Researcher: The target is Mediator of RNA polymerase II transcription subunit 31 from Paramecium, possibly just one domain of it: MQKIYDDYKRFQMDLEFVQLLANPQYIYQLATKQYFEDDQFVNYLQYLLYFKRPEFLKYIKYPVCIKMLDCLQNEEFRLQMKDRNFADKISKQIEVTFQILQSK

The starting design is a 67-residue minibinder: SPTFTEESLSPENRAILASIKERYKANGGKLSPEDQALVGDIIESLGPDMTEEDREEAARVLEEILQ

Predicted starting complex, target first:
């Protein structure tokens, strides 16, 4: 019985995916490929919110991915991410925020 | 062989595993998401050079320990 291995693999895959959301250009690709029109995919994004709990935050290497995950719960934000100019703006905001945190 | 026993784990990992075992039994043989993450920590602690087959074997050994 491989239940423990299946659980391990599922967690590792979820962790890897949620951290990809730190990249707005990756989110732009998801939006333009119409992933946000799939209700199962949107439900999966909601499921990933468990990474916001303190006991799961310790596994997150790129904390901005949690902020992006929160934004993606909003339908208007998901629609806006189809716009390249909006996605580029988000990328610049993340870059500026990261530079401020590094300077402290 | 990447096979391990409960006694070969660090004292910290043995304590974690014992706690997981108690919750596993209380939950009808199911791991909470938190305990799933902790099991992953134990598997990863066994060495940086583990293959996927090694990880699968480690999970198999943990399955036996939790019973």
């Amino acid at each position: 019985m491989q239940k423990i291995y299946d659980d391990y693999k599922r967690f590792q895959m979820d962790l890897e995916f949620v951290q990809l959301l730190a990249n707005p250009q990756y989110i732009y690709q998801l939006a333009t490929k119409q992933y946000f029109e799939d209700d199962q995919f949107v439900n999966y994004l909601q499921y990933l919110l468990y990474f916001k709990r303190p006991e799961f935050l310790k596994y997150i290497k790129y904390p901005v991915c949690i902020k992006m995950l929160d934004c993606l719960q909003n339908e208007e934000f998901r629609l806006q991410m189809k716009d390249r100019n909006f996605a580029d703006k988000i990328s610049k905001q993340i870059e500026v925020t990261f530079q401020i945190l590094q300077s402290k | 062989s990447p096979t391990f026993t409960e006694e070969s784990l660090s004292p910290e990992n043995r304590a974690i595993l014992a706690s997981i075992k108690e919750r596993y039994k209380a939950n009808g043989g199911k791991l909470s998401p938190e305990d799933q993450a902790l099991v992953g920590d134990i598997i990863e602690s066994l060495g940086p050079d583990m293959t996927e087959e090694d990880r699968e074997e480690a999970a198999r050994v943990l399955e036996e320990i939790l019973q």

How does it sit?

Modeller: All structures and outcomes here are computational estimates, not measurements. The binder's second helix lies across the target's Asp7, Tyr8, Phe11, Glu55, Phe56 and Tyr59. Its third helix covers the target's Ile4, Tyr5 and Tyr8, with binder Glu52 forming a salt bridge to target Lys9.

Researcher: The first round makes the binder replacements Arg55→Met and Arg60→Ala. Do they hurt or help binding?

Modeller: They are predicted to hurt. Arg55 hydrogen-bonds to target Tyr8, and Arg60 grazes target Gln2. The variant has no reliable placement, so its contacts are unknown, but methionine cannot donate that hydrogen bond.

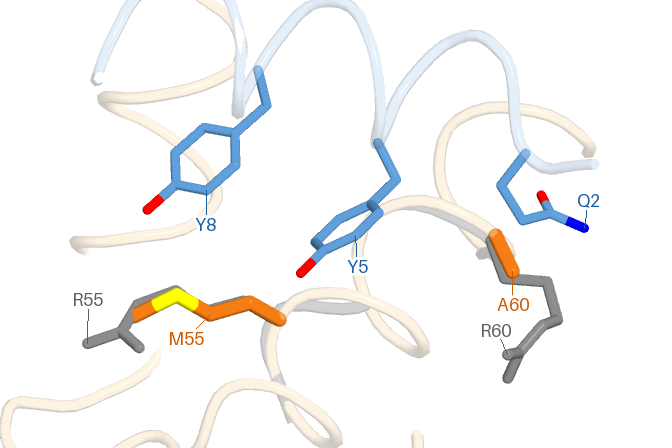
Arg55→Met and Arg60→Ala near target Gln2, Tyr5 and Tyr8, with old side chains gray, new ones orange and target residues blue. These views use one predicted model apiece and draw its polar contacts as dashes; the text goes by what most predictions agree on, which may be fewer bonds.

Researcher: Is binding worse or better with Arg55→Lys and Glu56→Met?

Modeller: Better, by prediction, making this the best design so far. Lys55 keeps the hydrogen bond and contact with target Tyr8. Met56 rests against target Tyr5 as glutamate did, while binder Glu52 stops leaning on that ring. Methionine may suit an aromatic neighbour better, though neither replacement can claim the credit alone.

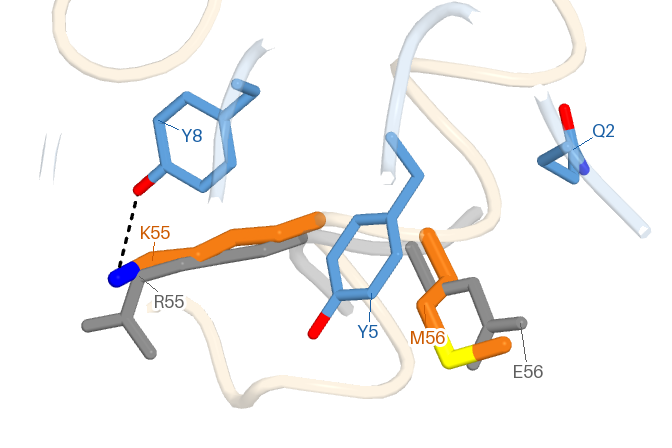
Arg55→Lys and Glu56→Met beside target Gln2, Tyr5 and Tyr8.

Researcher: Building on that, how would you tag Glu34→Tyr with Lys55→Gly: better, worse or tie?

Modeller: Worse, as modelled. Tyr34 still touches target Glu55 and Phe56 but gives up glutamate's salt bridge to target Arg53. Gly55 loses the hydrogen bond to target Tyr8 and only skims Tyr5. A new salt bridge from binder Asp41 to target Lys58 apparently cannot compensate.

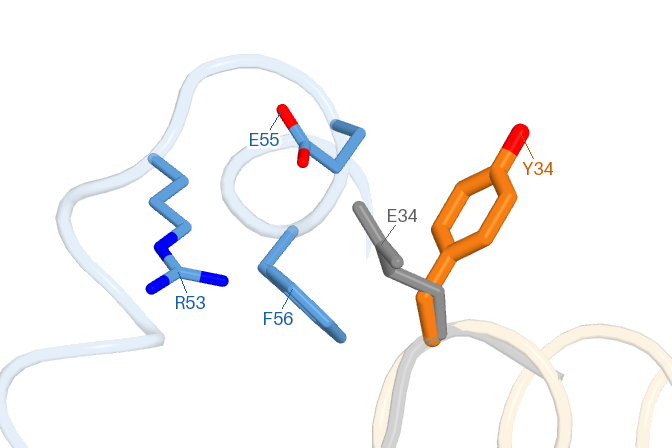
Glu34→Tyr beside target Arg53, Glu55 and Phe56.

Researcher: Are Leu38→Ile and Arg60→Thr bad news for binding?

Modeller: Yes, the prediction is worse. Either residue at binder position 38 only brushes target Tyr59. In the best design so far, Arg60 touches target Gln2 with a backbone hydrogen bond, whereas the shorter threonine just grazes target Met1. That loss is a plausible cause.

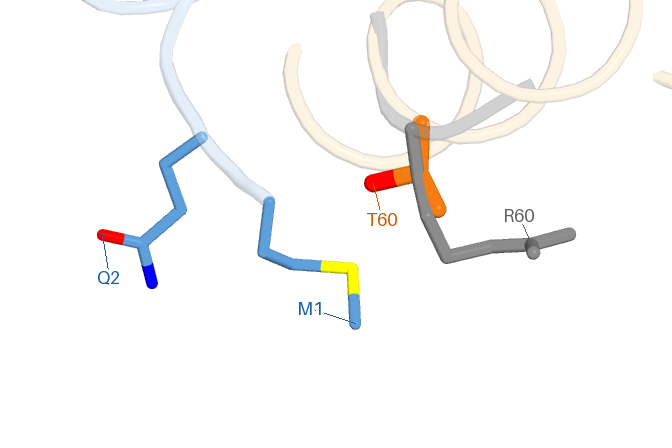
Arg60→Thr near target Met1 and Gln2.

Researcher: What happens to binding with Ile43→Leu and Ala59→Arg?

Modeller: It is predicted to fall sharply. Ile43 lies against target Tyr8, and Ala59 nestles against target Ile4 and Tyr5. The variant cannot be placed with confidence; a long, charged arginine may not fit where a methyl group does.

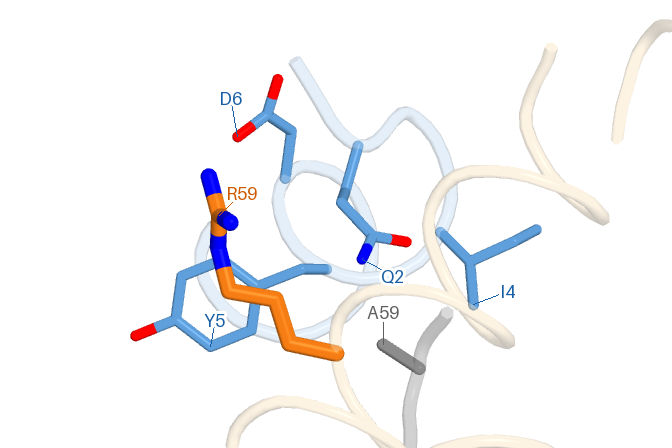
Ala59→Arg laid onto the earlier design's pose, near target Gln2, Ile4, Tyr5 and Asp6.

Researcher: Do Leu62→Ala and Leu66→Gly hurt or help?

Modeller: They hurt badly in the prediction, leaving the binding position uncertain. Leu66 touches target Ile4, and Leu62 does so only lightly. Trimming both removes hydrophobic surface and may also loosen the binder's own core.

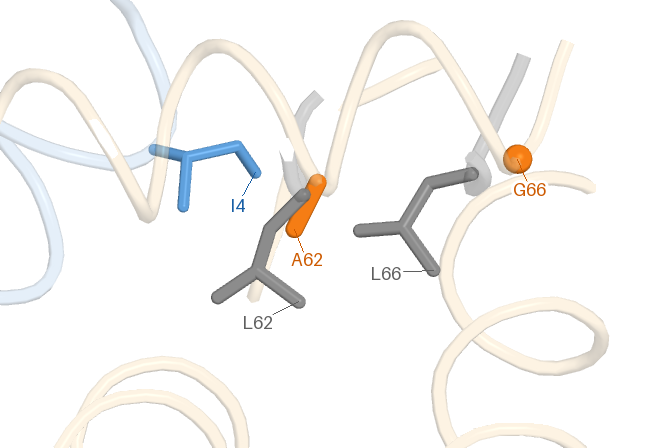
Leu62→Ala and Leu66→Gly laid onto the earlier design's pose, near target Ile4.

Researcher: Is binding worse or better with Lys55→Val and Glu63→Asp?

Modeller: Worse, as computed. Val55 touches target Tyr5 and Tyr8 but cannot hydrogen-bond to Tyr8. Asp63 stays against target Ile4 and adds Met1, and binder Glu52 leans on target Tyr5 again. The added contacts seem not to repay the lost bond.

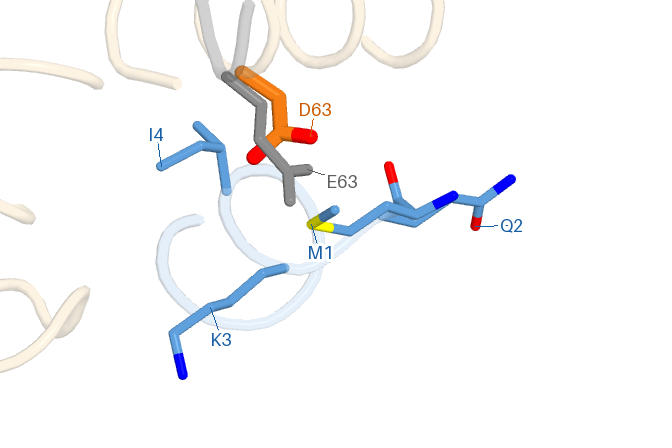
Glu63→Asp beside target Met1, Gln2, Lys3 and Ile4.

Researcher: Better, worse or tie for Pro2→Lys with Ile20→Leu?

Modeller: A predicted tie, so the best design so far stands. Position 2 is in a binder loop and position 20 in its first helix, and neither keeps up contact with the target before or after.

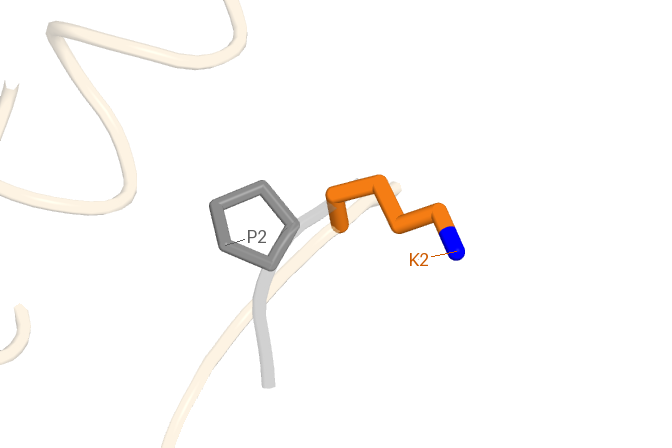
Pro2→Lys, with no target residue close enough to draw.

Researcher: Is Lys55→Phe with Arg60→Gly bad news?

Modeller: Yes, predicted binding is far worse, with no dependable placement. Lys55 hydrogen-bonds to target Tyr8, which phenylalanine cannot do, and Arg60 touches target Gln2. Glycine removes that side chain and may also weaken the binder's third helix.

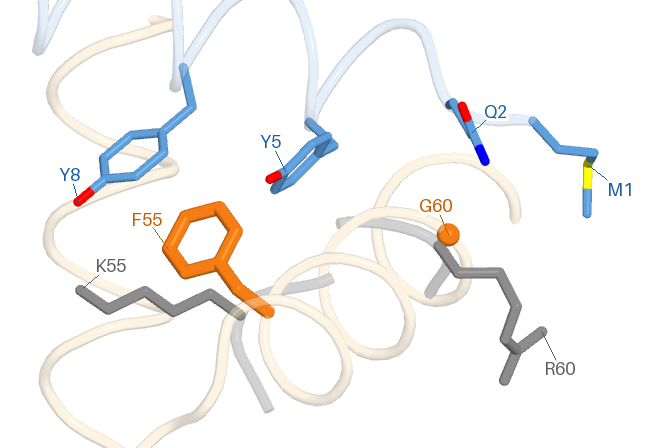
Lys55→Phe and Arg60→Gly near target Met1, Gln2, Tyr5 and Tyr8.

Researcher: What happens with Leu31→Met and Glu52→Leu?

Modeller: Binding is expected to drop steeply, and the fit becomes unclear. Leu31, in a binder loop, touches target Ile4 and Asp7. Glu52 hydrogen-bonds to target Tyr5 and pairs with Lys9. Leucine can do neither, which may be the larger cost.

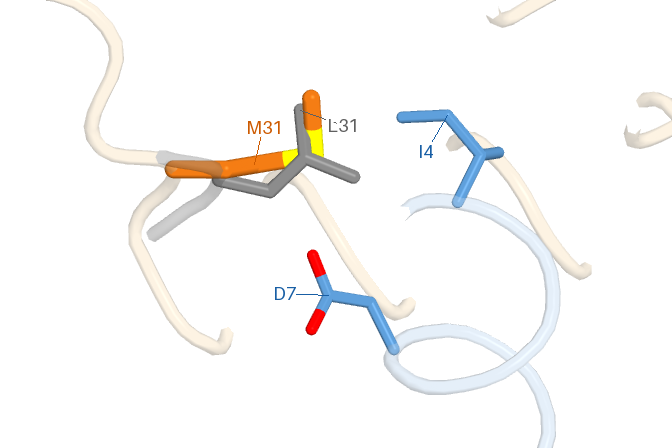
Leu31→Met laid onto the earlier design's pose, near target Ile4 and Asp7.

Researcher: Do Ala59→His and Glu63→Asp hurt or help?

Modeller: They are predicted to hurt greatly. Both original residues touch target Ile4, and Ala59 also meets Tyr5. Asp63 allowed a clear placement alongside Val55, but this variant has none, so I suspect crowding by the histidine ring.

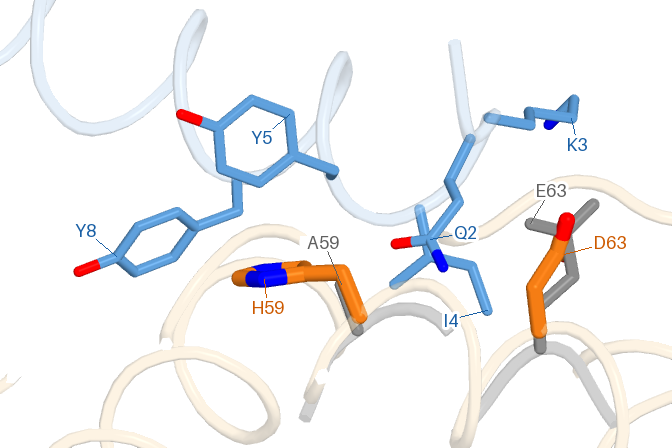
Ala59→His and Glu63→Asp near target Gln2, Lys3, Ile4, Tyr5 and Tyr8.

Researcher: Worse or better with Glu34→Tyr and Ile43→Val?

Modeller: Far worse, by prediction, with no settled arrangement on the target. Tyrosine again cannot form the salt bridge to target Arg53, and valine offers target Tyr8 less surface than isoleucine. The earlier Tyr34 variant could still be placed, which casts some suspicion on Val43.

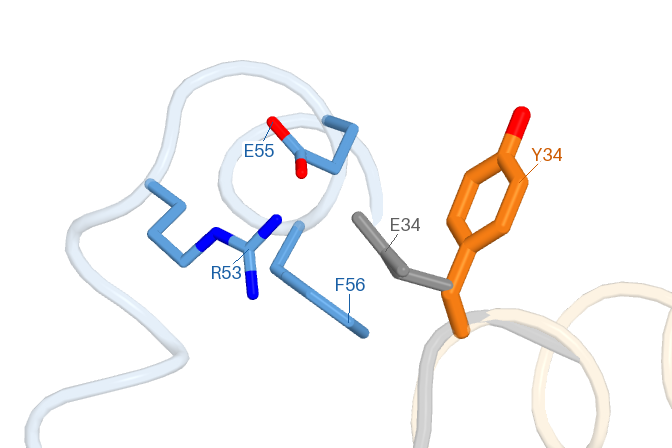
Glu34→Tyr near target Arg53, Glu55 and Phe56.

Researcher: How would you tag Met56→Glu with Glu63→Phe?

Modeller: Far worse, as modelled, and too uncertain to show contacts. The pair returns a charge beside target Tyr5 and puts a bulky ring where glutamate meets target Ile4. The starting design accommodates Glu56, so the ring may be the greater problem.

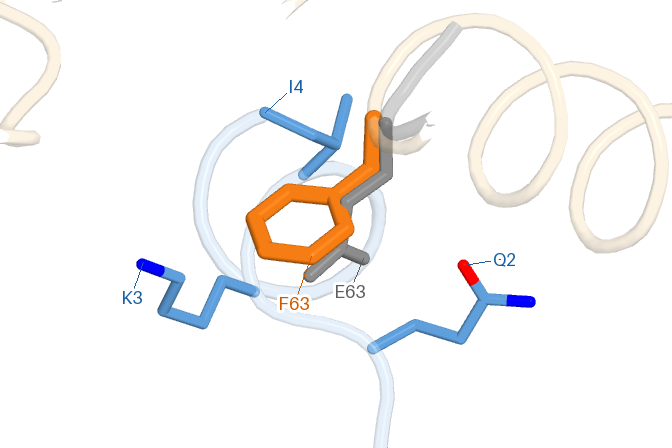
Glu63→Phe laid onto the earlier design's pose, near target Gln2, Lys3 and Ile4.

Researcher: Are Gln36→Phe and Ala59→Leu bad news?

Modeller: Yes, the predicted loss is large, with no trustworthy placement. Gln36 lies against target Asp7, a poor partner for a nonpolar ring. Leucine matches the hydrophobic character of target Ile4 and Tyr5, but may be too big for alanine's space.

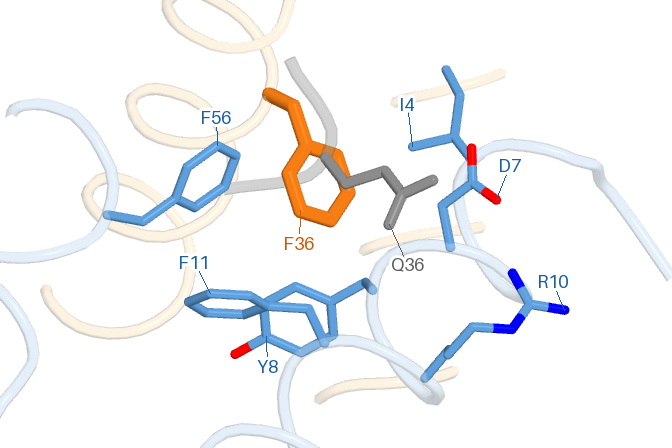
Gln36→Phe among target Ile4, Asp7, Tyr8, Arg10, Phe11 and Phe56.

Researcher: What happens with Gln36→Arg and Leu62→Ala?

Modeller: Predicted binding goes far down, and the new contacts cannot be read. Arginine could in principle pair with target Asp7, which glutamine touches. Leu62 only brushes target Ile4, but both variants shortening it fare badly, hinting at a role in the binder's fold.

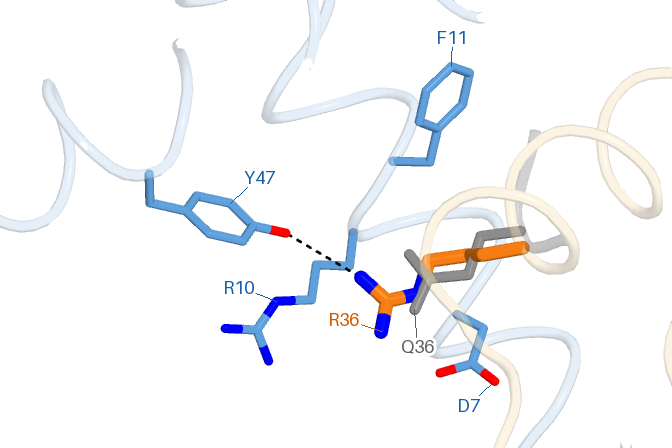
Gln36→Arg near target Asp7, Arg10, Phe11 and Tyr47.

Researcher: Do Gln36→Tyr and Glu52→Val hurt or help?

Modeller: They hurt heavily in the prediction, and the binder's position is unresolved. Tyrosine brings bulk but no complementary charge to target Asp7. Valine, like leucine earlier, cannot reproduce Glu52's bonds to target Tyr5 and Lys9.

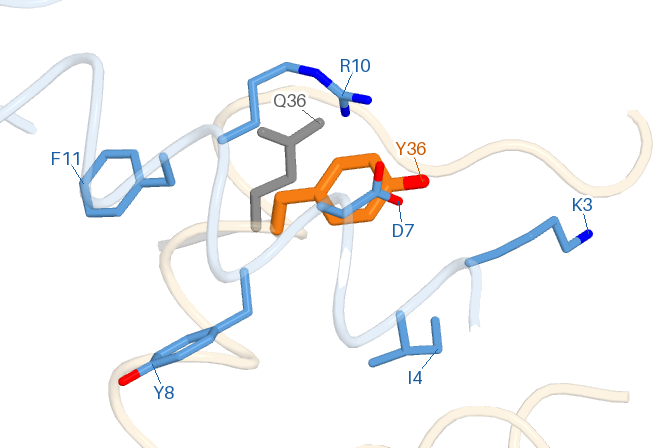
Gln36→Tyr laid onto the earlier design's pose, near target Lys3, Ile4, Asp7, Tyr8, Arg10 and Phe11.

Researcher: Worse or better with Ile43→Val and Leu66→Ile?

Modeller: Far worse, as computed, again without a convincing placement. Ile43 meets target Tyr8 and Leu66 meets target Ile4. Both replacements are conservative, so exact shape may matter, but the contacts don't explain so large a drop.

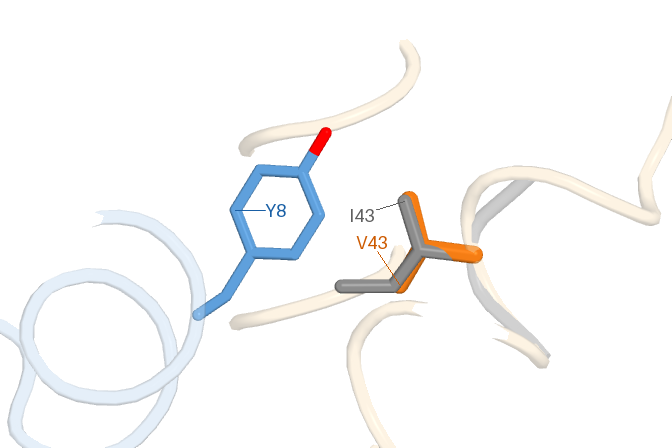
Ile43→Val laid onto the earlier design's pose, beside target Tyr8.

Researcher: Better, worse or tie for Pro33→Leu with Gln36→Arg?

Modeller: Far better, by prediction, and it becomes the best design so far. Leu33 lies against target Tyr50 and Phe56, as proline did. Arg36 adds a salt bridge to target Asp7, despite the like charge of target Arg10 nearby. That bridge plausibly helps, but Arg36 fared badly alongside Ala62, so its partner replacement matters.

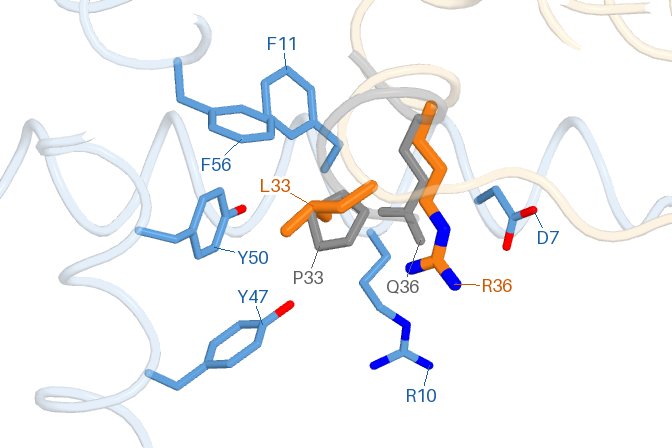
Pro33→Leu and Gln36→Arg among target Asp7, Arg10, Phe11, Tyr47, Tyr50 and Phe56.

Researcher: From there, are Leu33→Val and Gly40→His bad news?

Modeller: No, they are predicted to be good news, and both are kept. Val33 touches target Tyr47 as well as Tyr50 and Phe56. Where Gly40 hardly reached target Tyr8, histidine meets Tyr8, Phe11 and Gln12, apparently filling a gap. Binder Glu34 also shifts from target Glu55 toward Phe56 and a salt bridge with Arg53. The gain belongs to the pair.

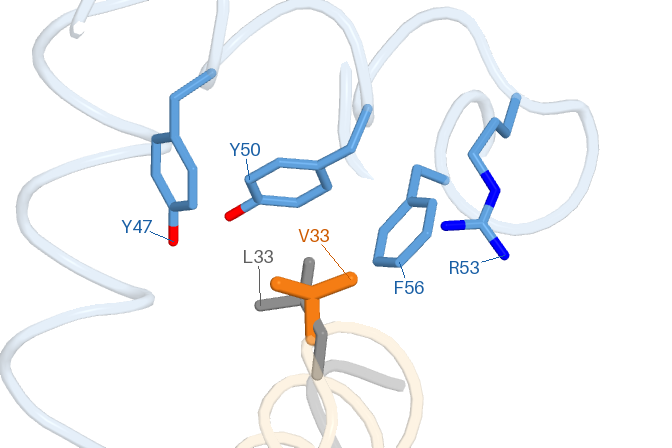
Leu33→Val beside target Tyr47, Tyr50, Arg53 and Phe56.

Researcher: Which design is best overall?

Modeller: That last one, carrying Pro33→Val, Gln36→Arg, Gly40→His, Arg55→Lys and Glu56→Met. It is predicted to bind far better than the start, with a confidently modelled interface: SPTFTEESLSPENRAILASIKERYKANGGKLSVEDRALVHDIIESLGPDMTEEDKMEAARVLEEILQ

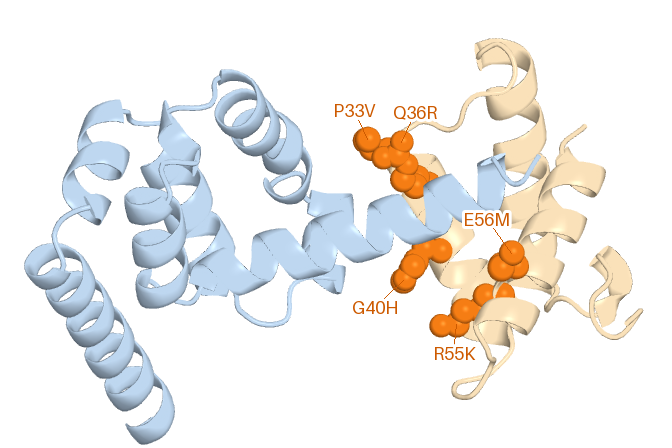
The final complex, with the target pale blue, the binder pale orange and side chains that differ from the start as orange spheres.

Researcher: So what does this target want from a binder?

Modeller: The predictions favor covering its aromatic and hydrophobic surface while pairing nearby charges, though paired replacements leave each position's share uncertain.

On the binder's second helix, they favor a hydrophobic residue at 33 against target Tyr50 and Phe56, Arg36 opposite target Asp7, and His40 and Ile43 against target Tyr8. Acidic Glu34 and Asp41 meet target Arg53 and Lys58, and Glu44 hydrogen-bonds to target Tyr8.

On the third helix, they favor Glu52 for target Tyr5 and Lys9, a hydrogen-bond donor such as Lys55 for target Tyr8, and Met56 against target Tyr5. Small Ala59 and the binder's Leu31, Glu63 and Leu66 surround target Ile4.

The predictions argue against enlarging binder Ala59, making Glu52 or Lys55 nonpolar, shortening Arg60 or Leu62, putting aromatic rings at 34, 36 or 63, and assuming that conservative replacements of Ile43 or Leu66 are harmless.